# Side-chain replacements in a minibinder for a GreA/GreB domain protein

Our target is a transcription elongation factor GreA/GreB C-terminal domain-containing protein from the Parcubacteria group.

Target sequence: MNQERKKVLLNRLGKYLVQSRENADRSQKTLQYYAEQALSSWSIAGERKHAETELKLTQGLLEKAQMIRREVTASSEASLVRVFPPCFVVIELEGNKKKENRFYFLEVGSQIPGLKMISPSSPLGQAILNKRVGEHFSCEVETATISGTIKKIE

Starting binder: GRRVRRRRAVIKGAERSEDTYTLYVLVREDDESRRYRVVVNRYDGSVEVERLGGEEEVEDEELEEEYYIFLLSGDPEEVEELRRRAIARILEEQ

The predicted pose of the binder on its target:
């Protein structure tokens, strides 16, 4: 991934990691609170179960964010000829005044607030994987076809 | 019959902000249509639903395109789960 794109991504990811850790910490404290309540209360058992579920969710989000940081940090800064994660990719869509869409293309299939991200597991990711600048791609969604060209790979 | 109350939910568009994904959902039940704004917090996944007024129908090509990009760019299982949660949340508000 280009050095400047990598810097932008890691900066945004750092802010998200702070928030994700705080969310996980709050979920942990909520579970701890209900675990310390009277264990003989049947109503508390249900609330404890919900707190366990929330902790799994927030822990999962934190773990995915950490995986993304590792992928990006380990990425080569060498130029790419073909779309391959991790990279920054620009596509130009047909039929919308050649509107550009900019994505971070990452192996880990998760979304970071404030950034547009795609992975090889997504339909768009599959359609652009291994494509060169100038190559055409097409994919279908519901009743529409989305198509365009690769404009830039960084 | 048992199928007198048939409901169909169609996502008509999406928006993305730093903090949220917003889905615009049209629910059709027999002769009635209801529009909803479903806001998903991107930090914790919580979902809030707001019923929109029935005064104006807006077909916005940019919102529709963003929805298709959302469908195409996300992991299929995560995208489907989010759609399912949004629709389920709307049905619960009735």
């Amino acid at each position: 991934m280009n050095q400047e794109r990598k810097k932008v991504l890691l900066n945004r990811l750092g802010k998200y990691l702070v928030q994700s850790r705080e969310n996980a910490d709050r979920s942990q404290k909520t579970l701890q609170y209900y675990a310390e309540q009277a264990l003989s209360s049947w109503s508390i058992a249900g609330e404890r179960k919900h707190a366990e579920t929330e902790l799994k969710l927030t822990q999962g989000l934190l773990e995915k964010a950490q995986m993304i940081r590792r992928e990006v940090t380990a990425s080569s800064e060498a130029s790419l000829v073909r779309v391959f994660p991790p990279c920054f990719v620009v596509i130009e869509l047909e039929g919308n005044k050649k509107k550009e869409n900019r994505f971070y293309f990452l192996e880990v299939g998760s979304q970071i607030p404030g950034l547009k991200m795609i992975s090889p597991s997504s339909p768009l990711g599959q359609a652009i994987l291994n494509k060169r600048v100038g190559e055409h791609f097409s994919c279908e969604v519901e009743t529409a076809t989305i198509s365009g060209t690769i404009k830039k790979i960084e | 019959g048992r199928r007198v109350r048939r409901r169909r939910a169609v996502i008509k568009g999406a928006e993305r902000s730093e903090d949220t994904y917003t889905l615009y959902v049209l629910v059709r039940e027999d002769d009635e249509s209801r529009r909803y704004r479903v806001v998903v917090n991107r930090y914790d996944g919580s979902v809030e639903v707001e019923r929109l007024g029935g005064e104006e129908e807006v077909e916005d090509e940019e919102l529709e395109e963003e929805y298709y990009i959302f469908l195409l760019s996300g992991d299929p299982e995560e995208v489907e789960e989010l759609r399912r949660r949004a629709i389920a949340r709307i049905l619960e508000e009735q």

Every structure and effect we discuss comes from computation, and none from experiment.

## Tyr21 to Trp

We begin in the binder's second strand, where Tyr21, which has no lasting contact with the target, becomes Trp. Predicted affinity falls relative to the starting design, our first parent. The complex cannot be modelled reliably, so the reason stays open.

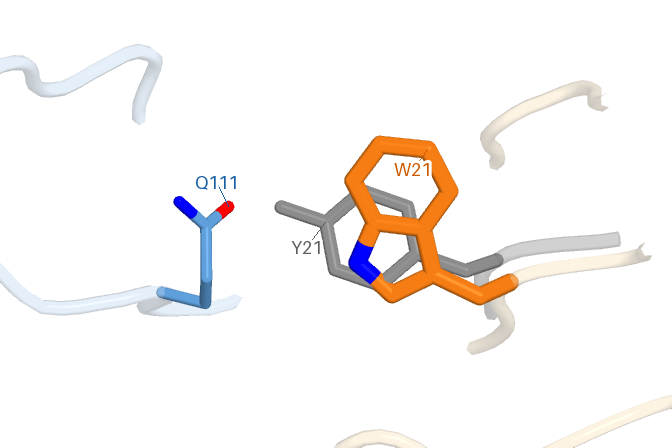
Binder Tyr21 to Trp beside target Gln111, with the old side chain in gray, the new one in orange and target residues in blue. The close-ups each come from a single predicted structure, whose polar contacts are dashed; the text counts only contacts that most of the models share.

## Ile11 to Val and Tyr43 to Arg

Next, binder Ile11 becomes Val and Tyr43 becomes Arg. Ile11 sits in the first strand without a steady partner, while Tyr43, in a loop, rests against the target's Tyr16, Gln19 and Pro113.

Predicted affinity is essentially unchanged, and we keep the parent. Arg43 retains only Pro113, and the binder lets go of target Ser121. A new backbone hydrogen bond between binder Glu18 and target Gly114 may offset these losses.

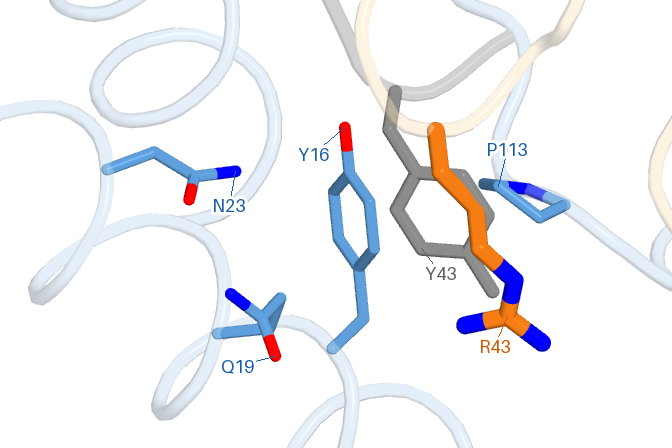
Binder Tyr43 to Arg, with target Tyr16, Gln19, Asn23 and Pro113.

## Glu18 to Ser and Tyr68 to Phe

Here binder Glu18, a loop residue in a salt bridge with target Arg12, becomes Ser. Tyr68, which lies on the second helix against target Val141, Ala144 and Ile146, becomes Phe.

This design underperforms in silico and yields no dependable model of the complex. It gives up both a charge and a hydroxyl, and we cannot tell which matters.

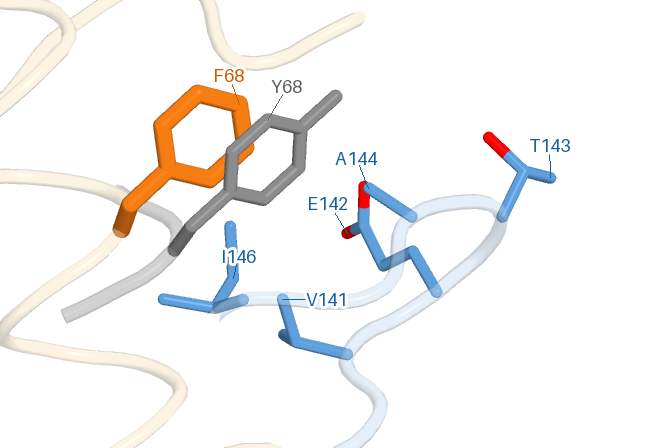
Binder Tyr68 to Phe, with target Val141, Glu142, Thr143, Ala144 and Ile146.

## Tyr43 to Trp

Now we replace binder Tyr43 with Trp, at the spot facing target Tyr16, Gln19 and Pro113. The design is predicted to bind better and becomes the parent.

Trp43 keeps those partners, and its backbone forms a hydrogen bond with target Asn23. Elsewhere, binder Arg16 bonds to target Gln111, and the backbones of binder Ser73 and target Ser119 pair up. The broader indole ring plausibly covers the target's tyrosine and proline rings more fully.

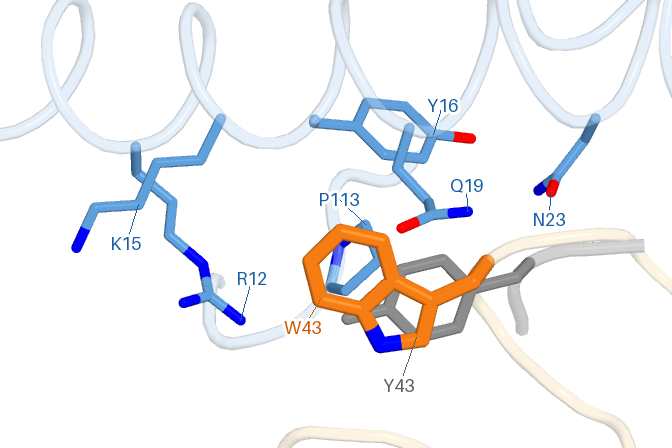
Binder Tyr43 to Trp, with target Arg12, Lys15, Tyr16, Gln19, Asn23 and Pro113.

## Asp44 to Asn and Ile69 to Ser

Binder Asp44, in the same loop, only grazes target Asn23, Leu57, Thr58 and Leu61, and it becomes Asn. Ile69, on the second helix against target Phe103, becomes Ser.

Together they are predicted to weaken binding. Asn44 settles against target Glu54, Ser69 merely brushes target Lys116, and the salt bridge to target Arg12 disappears. Losing the nonpolar contact with Phe103 may contribute, but neither replacement is tested alone.

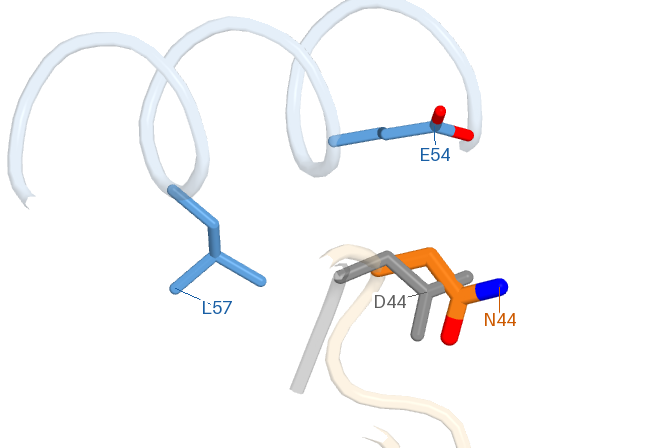
Binder Asp44 to Asn, with target Glu54 and Leu57 and the old binder laid onto the new pose.

## Tyr68 to Glu

Binder Tyr68, which in this parent leans on target Val141 and Ala144, becomes Glu. Predicted affinity rises, and we carry the replacement forward.

Glu68 touches only Ala144. One helical turn away, binder Glu65 trades its salt bridge with target Lys99 for contact with Asn96 and a hydrogen bond to the Lys97 backbone. Perhaps shedding the ring lets the helix settle against that target loop.

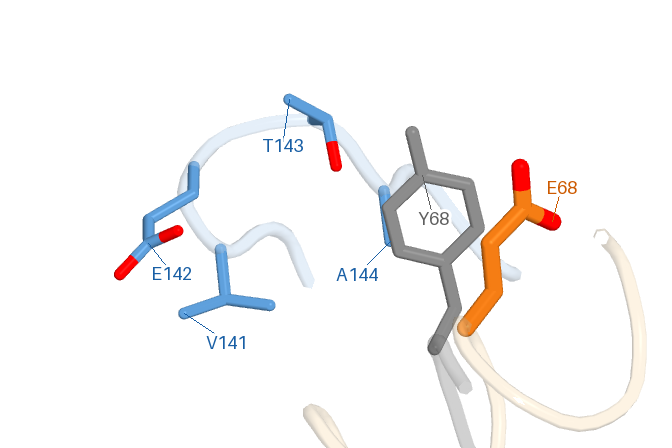
Binder Tyr68 to Glu, with target Val141, Glu142, Thr143 and Ala144.

## Glu66 to Pro and Glu78 to Gln

In this design, binder Glu66, on the second helix with no steady partner, becomes Pro. Glu78, on the third helix and paired with target Lys64, becomes Gln.

Predicted affinity falls sharply, and no trustworthy binding arrangement emerges. Proline lacks the backbone NH that a helix uses, making it a natural suspect, although the loss of charge at 78 is mixed in.

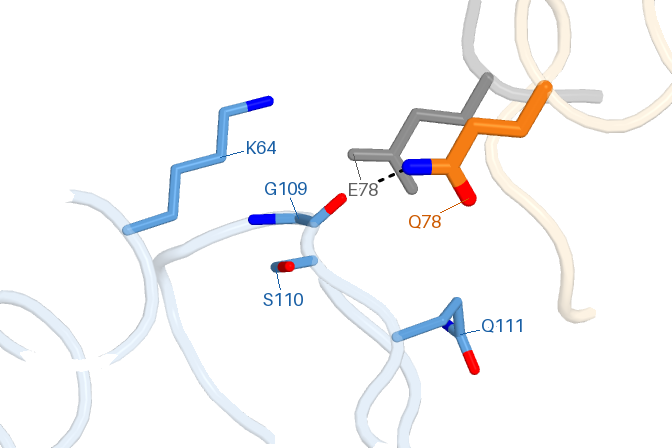
Binder Glu78 to Gln, with target Lys64, Gly109, Ser110 and Gln111.

## Arg85 to Leu

Further along the third helix, binder Arg85 just reaches target Leu57, and it becomes Leu. The design is predicted to bind much worse. Leu85 finds no lasting partner, but so faint a lost contact hardly explains so large a drop.

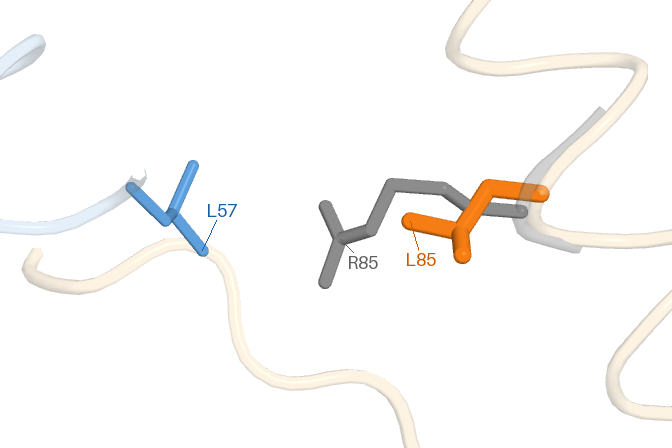
Binder Arg85 to Leu, with target Leu57.

## Pro76 to Leu

Binder Pro76 opens the third helix in light contact with target Ser121 and Ser122. With Leu in its place, the design underperforms in silico.

Leu76 has no steady contact, and binder Glu80 now sits near the like-charged target Glu142. Proline suits the start of a helix, so it may help position this one.

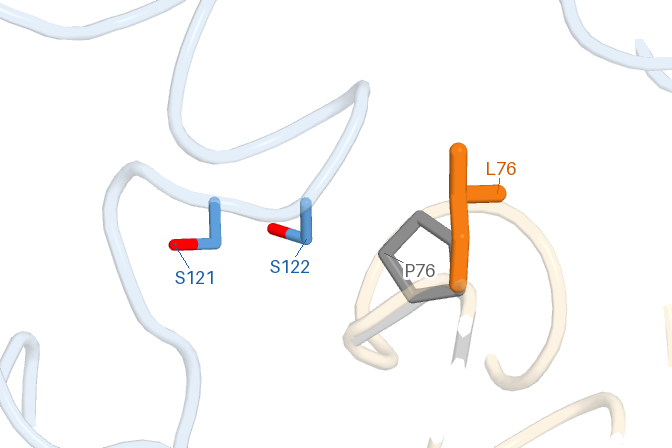
Binder Pro76 to Leu, with target Ser121 and Ser122.

## Trp43 to Gln and Leu72 to Tyr

Binder Trp43, against target Tyr16, Gln19 and Pro113, becomes Gln. Leu72, on the second helix, becomes Tyr. That leucine nestles among target Cys139, Glu140, Val141, Ala144 and Ile146, and its backbone bonds to that of target Leu124.

The pair is predicted to weaken binding greatly. Gln43 loses Pro113, while Tyr72 keeps the backbone bond and lies against Leu124, Val141 and Ile146. A lost ring at 43 and extra bulk at 72 could both play a part.

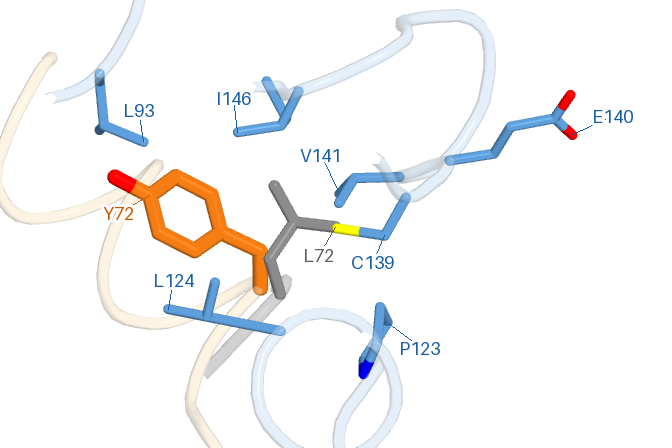
Binder Leu72 to Tyr, with target Leu93, Pro123, Leu124, Cys139, Glu140, Val141 and Ile146.

## Glu18 to Leu

Binder Glu18 pairs with target Arg12 and lies against Gly114, backbone bonded to backbone. When it becomes Leu, predicted affinity falls steeply.

Leu18 only skims target Pro113 and Gly114, and both polar links are gone. A nonpolar side chain probably suits this spot beside an arginine poorly.

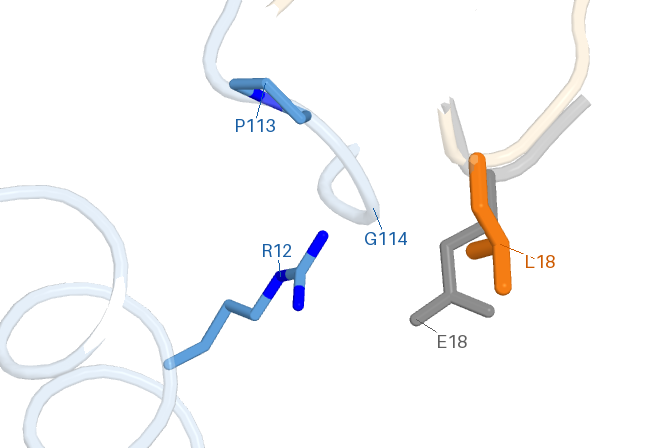
Binder Glu18 to Leu, with target Arg12, Pro113 and Gly114.

## Glu78 to Ser

We return to binder Glu78 and its salt bridge with target Lys64, this time putting in Ser. Predicted binding holds about level, and the parent stays.

Ser78 scarcely reaches Lys64, and binder Ile69 slips off target Phe103. Both contacts seem dispensable here, which strengthens our suspicion of the earlier proline at 66.

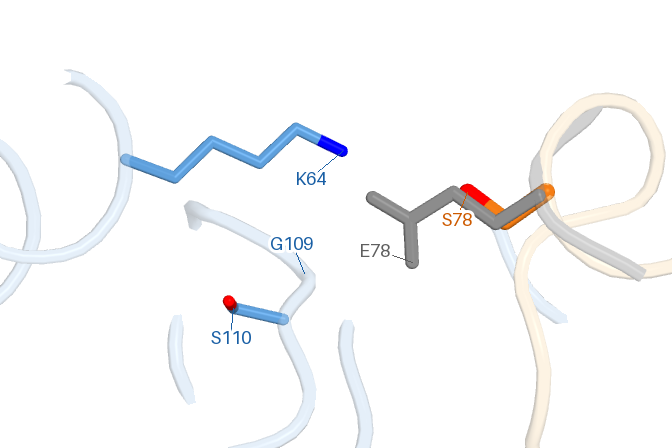
Binder Glu78 to Ser, with target Lys64, Gly109 and Ser110.

## Glu62 to Gly

Binder Glu62, on the second helix with no persistent target contact, becomes Gly. The design performs much like the parent in silico and is not carried forward. Gly62 brushes target Lys98, and this position apparently contributes little.

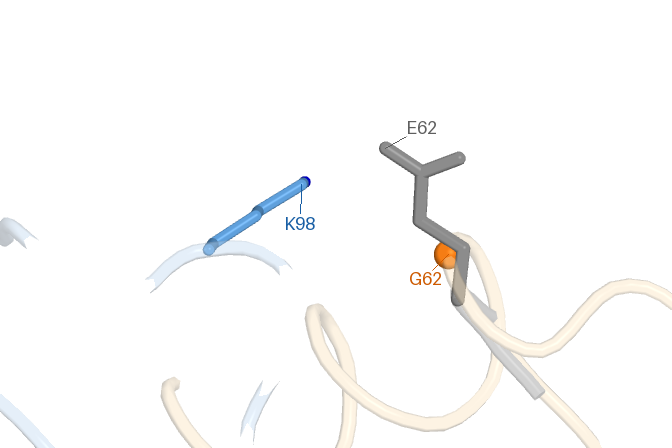
Binder Glu62 to Gly, with target Lys98.

## Leu72 to Ala and Ser73 to Val

Now two binder neighbors change. Leu72, against the target's Cys139 to Ile146 stretch and backbone-bonded to Leu124, becomes Ala. Ser73, against target Phe103, becomes Val. This design outperforms the parent in silico and takes its place.

Ala72 keeps only the backbone bond, while Val73 meets target Glu100, Gln111 and Ile118. Binder Glu78 gains a hydrogen bond to target Ser110. Glu18 loses its salt bridge and backbone bond, so those links are not essential in this setting. A smaller residue at 72 may let valine seat its nonpolar branches against the target, but we cannot divide the credit.

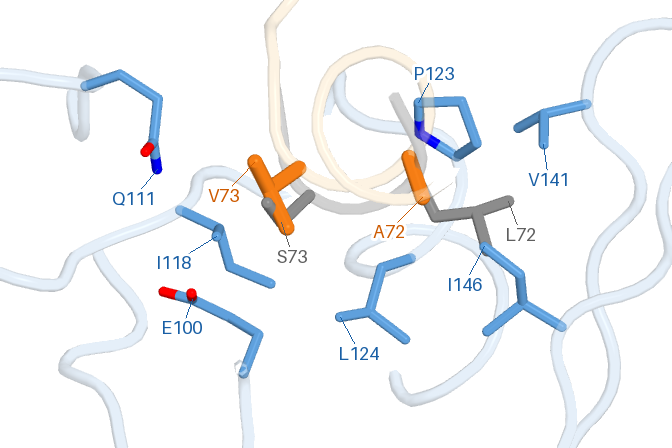
Binder Leu72 to Ala and Ser73 to Val, with target Glu100, Gln111, Ile118, Pro123, Leu124, Val141 and Ile146.

## Ala72 to Asp

Binder Ala72, held by its backbone bond to target Leu124, becomes Asp. The design is predicted to bind far worse, and its placement on the target is uncertain. A carboxylate would likely be costly to bury among these nonpolar target residues.

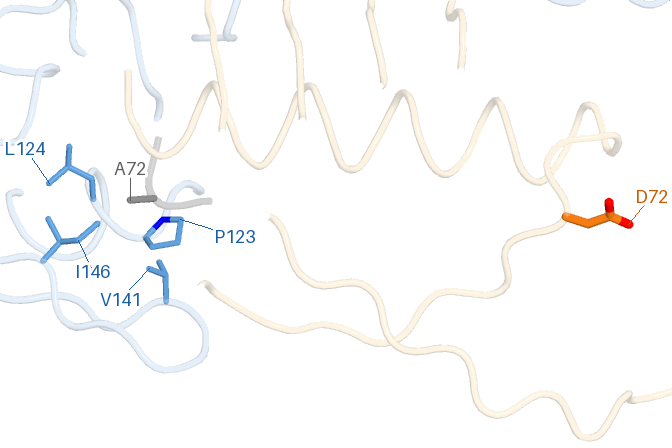
Binder Ala72 to Asp, laid onto the earlier design's pose, with target Pro123, Leu124, Val141 and Ile146.

## Ala72 to Tyr

The same binder Ala72, whose link to the target is the Leu124 backbone bond, becomes Tyr. Predicted affinity falls.

Tyr72 preserves that bond and adds contact with target Leu124, Val141 and Ile146, and the salt bridge to Arg12 returns. However, binder Arg16 and Val73 lose target Gln111, and Glu78 loses Ser110. The ring may push the helix away from these partners, so that more contact locally costs contact elsewhere.

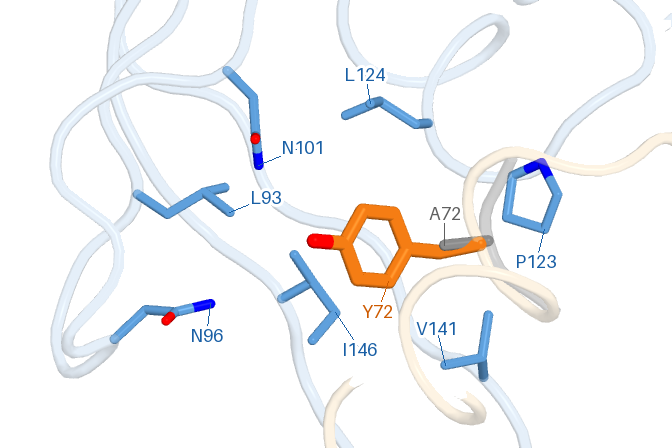
Binder Ala72 to Tyr, with target Leu93, Asn96, Asn101, Pro123, Leu124, Val141 and Ile146.

## What this target wants from a binder

The best design carries Tyr43 to Trp, Tyr68 to Glu, Leu72 to Ala and Ser73 to Val. It is predicted to bind far better than the start, with a confidently modelled interface.

Final binder: GRRVRRRRAVIKGAERSEDTYTLYVLVREDDESRRYRVVVNRWDGSVEVERLGGEEEVEDEELEEEYEIFLAVGDPEEVEELRRRAIARILEEQ

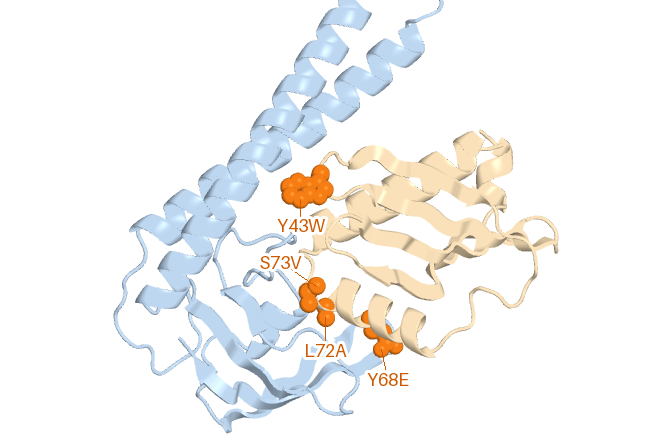
The whole final complex, with the target in pale blue, the binder in pale orange and the side chains that differ from the start as orange spheres.

The predictions favor a broad aromatic ring at binder position 43, against target Tyr16, Gln19 and Pro113. On the second helix they favor Glu over Tyr at 68, and a small, uncharged residue at 72, backbone-bonded to target Leu124, together with Val at 73 reaching target Ile118.

Polar contacts surround these sites in the model: binder Arg16 meets target Glu100 and Gln111, Arg42 bonds to the target Ile112 backbone, and Tyr67 and Arg83 hold target Glu142. Binder positions 62 and 78 tolerate the small residues tried.

The predictions also favor keeping binder Glu18, Pro76 and Arg85, where leucine is costly despite their modest final contacts. They argue against Trp at 21, probably against proline within the second helix, and against an acidic or bulky aromatic side chain at 72.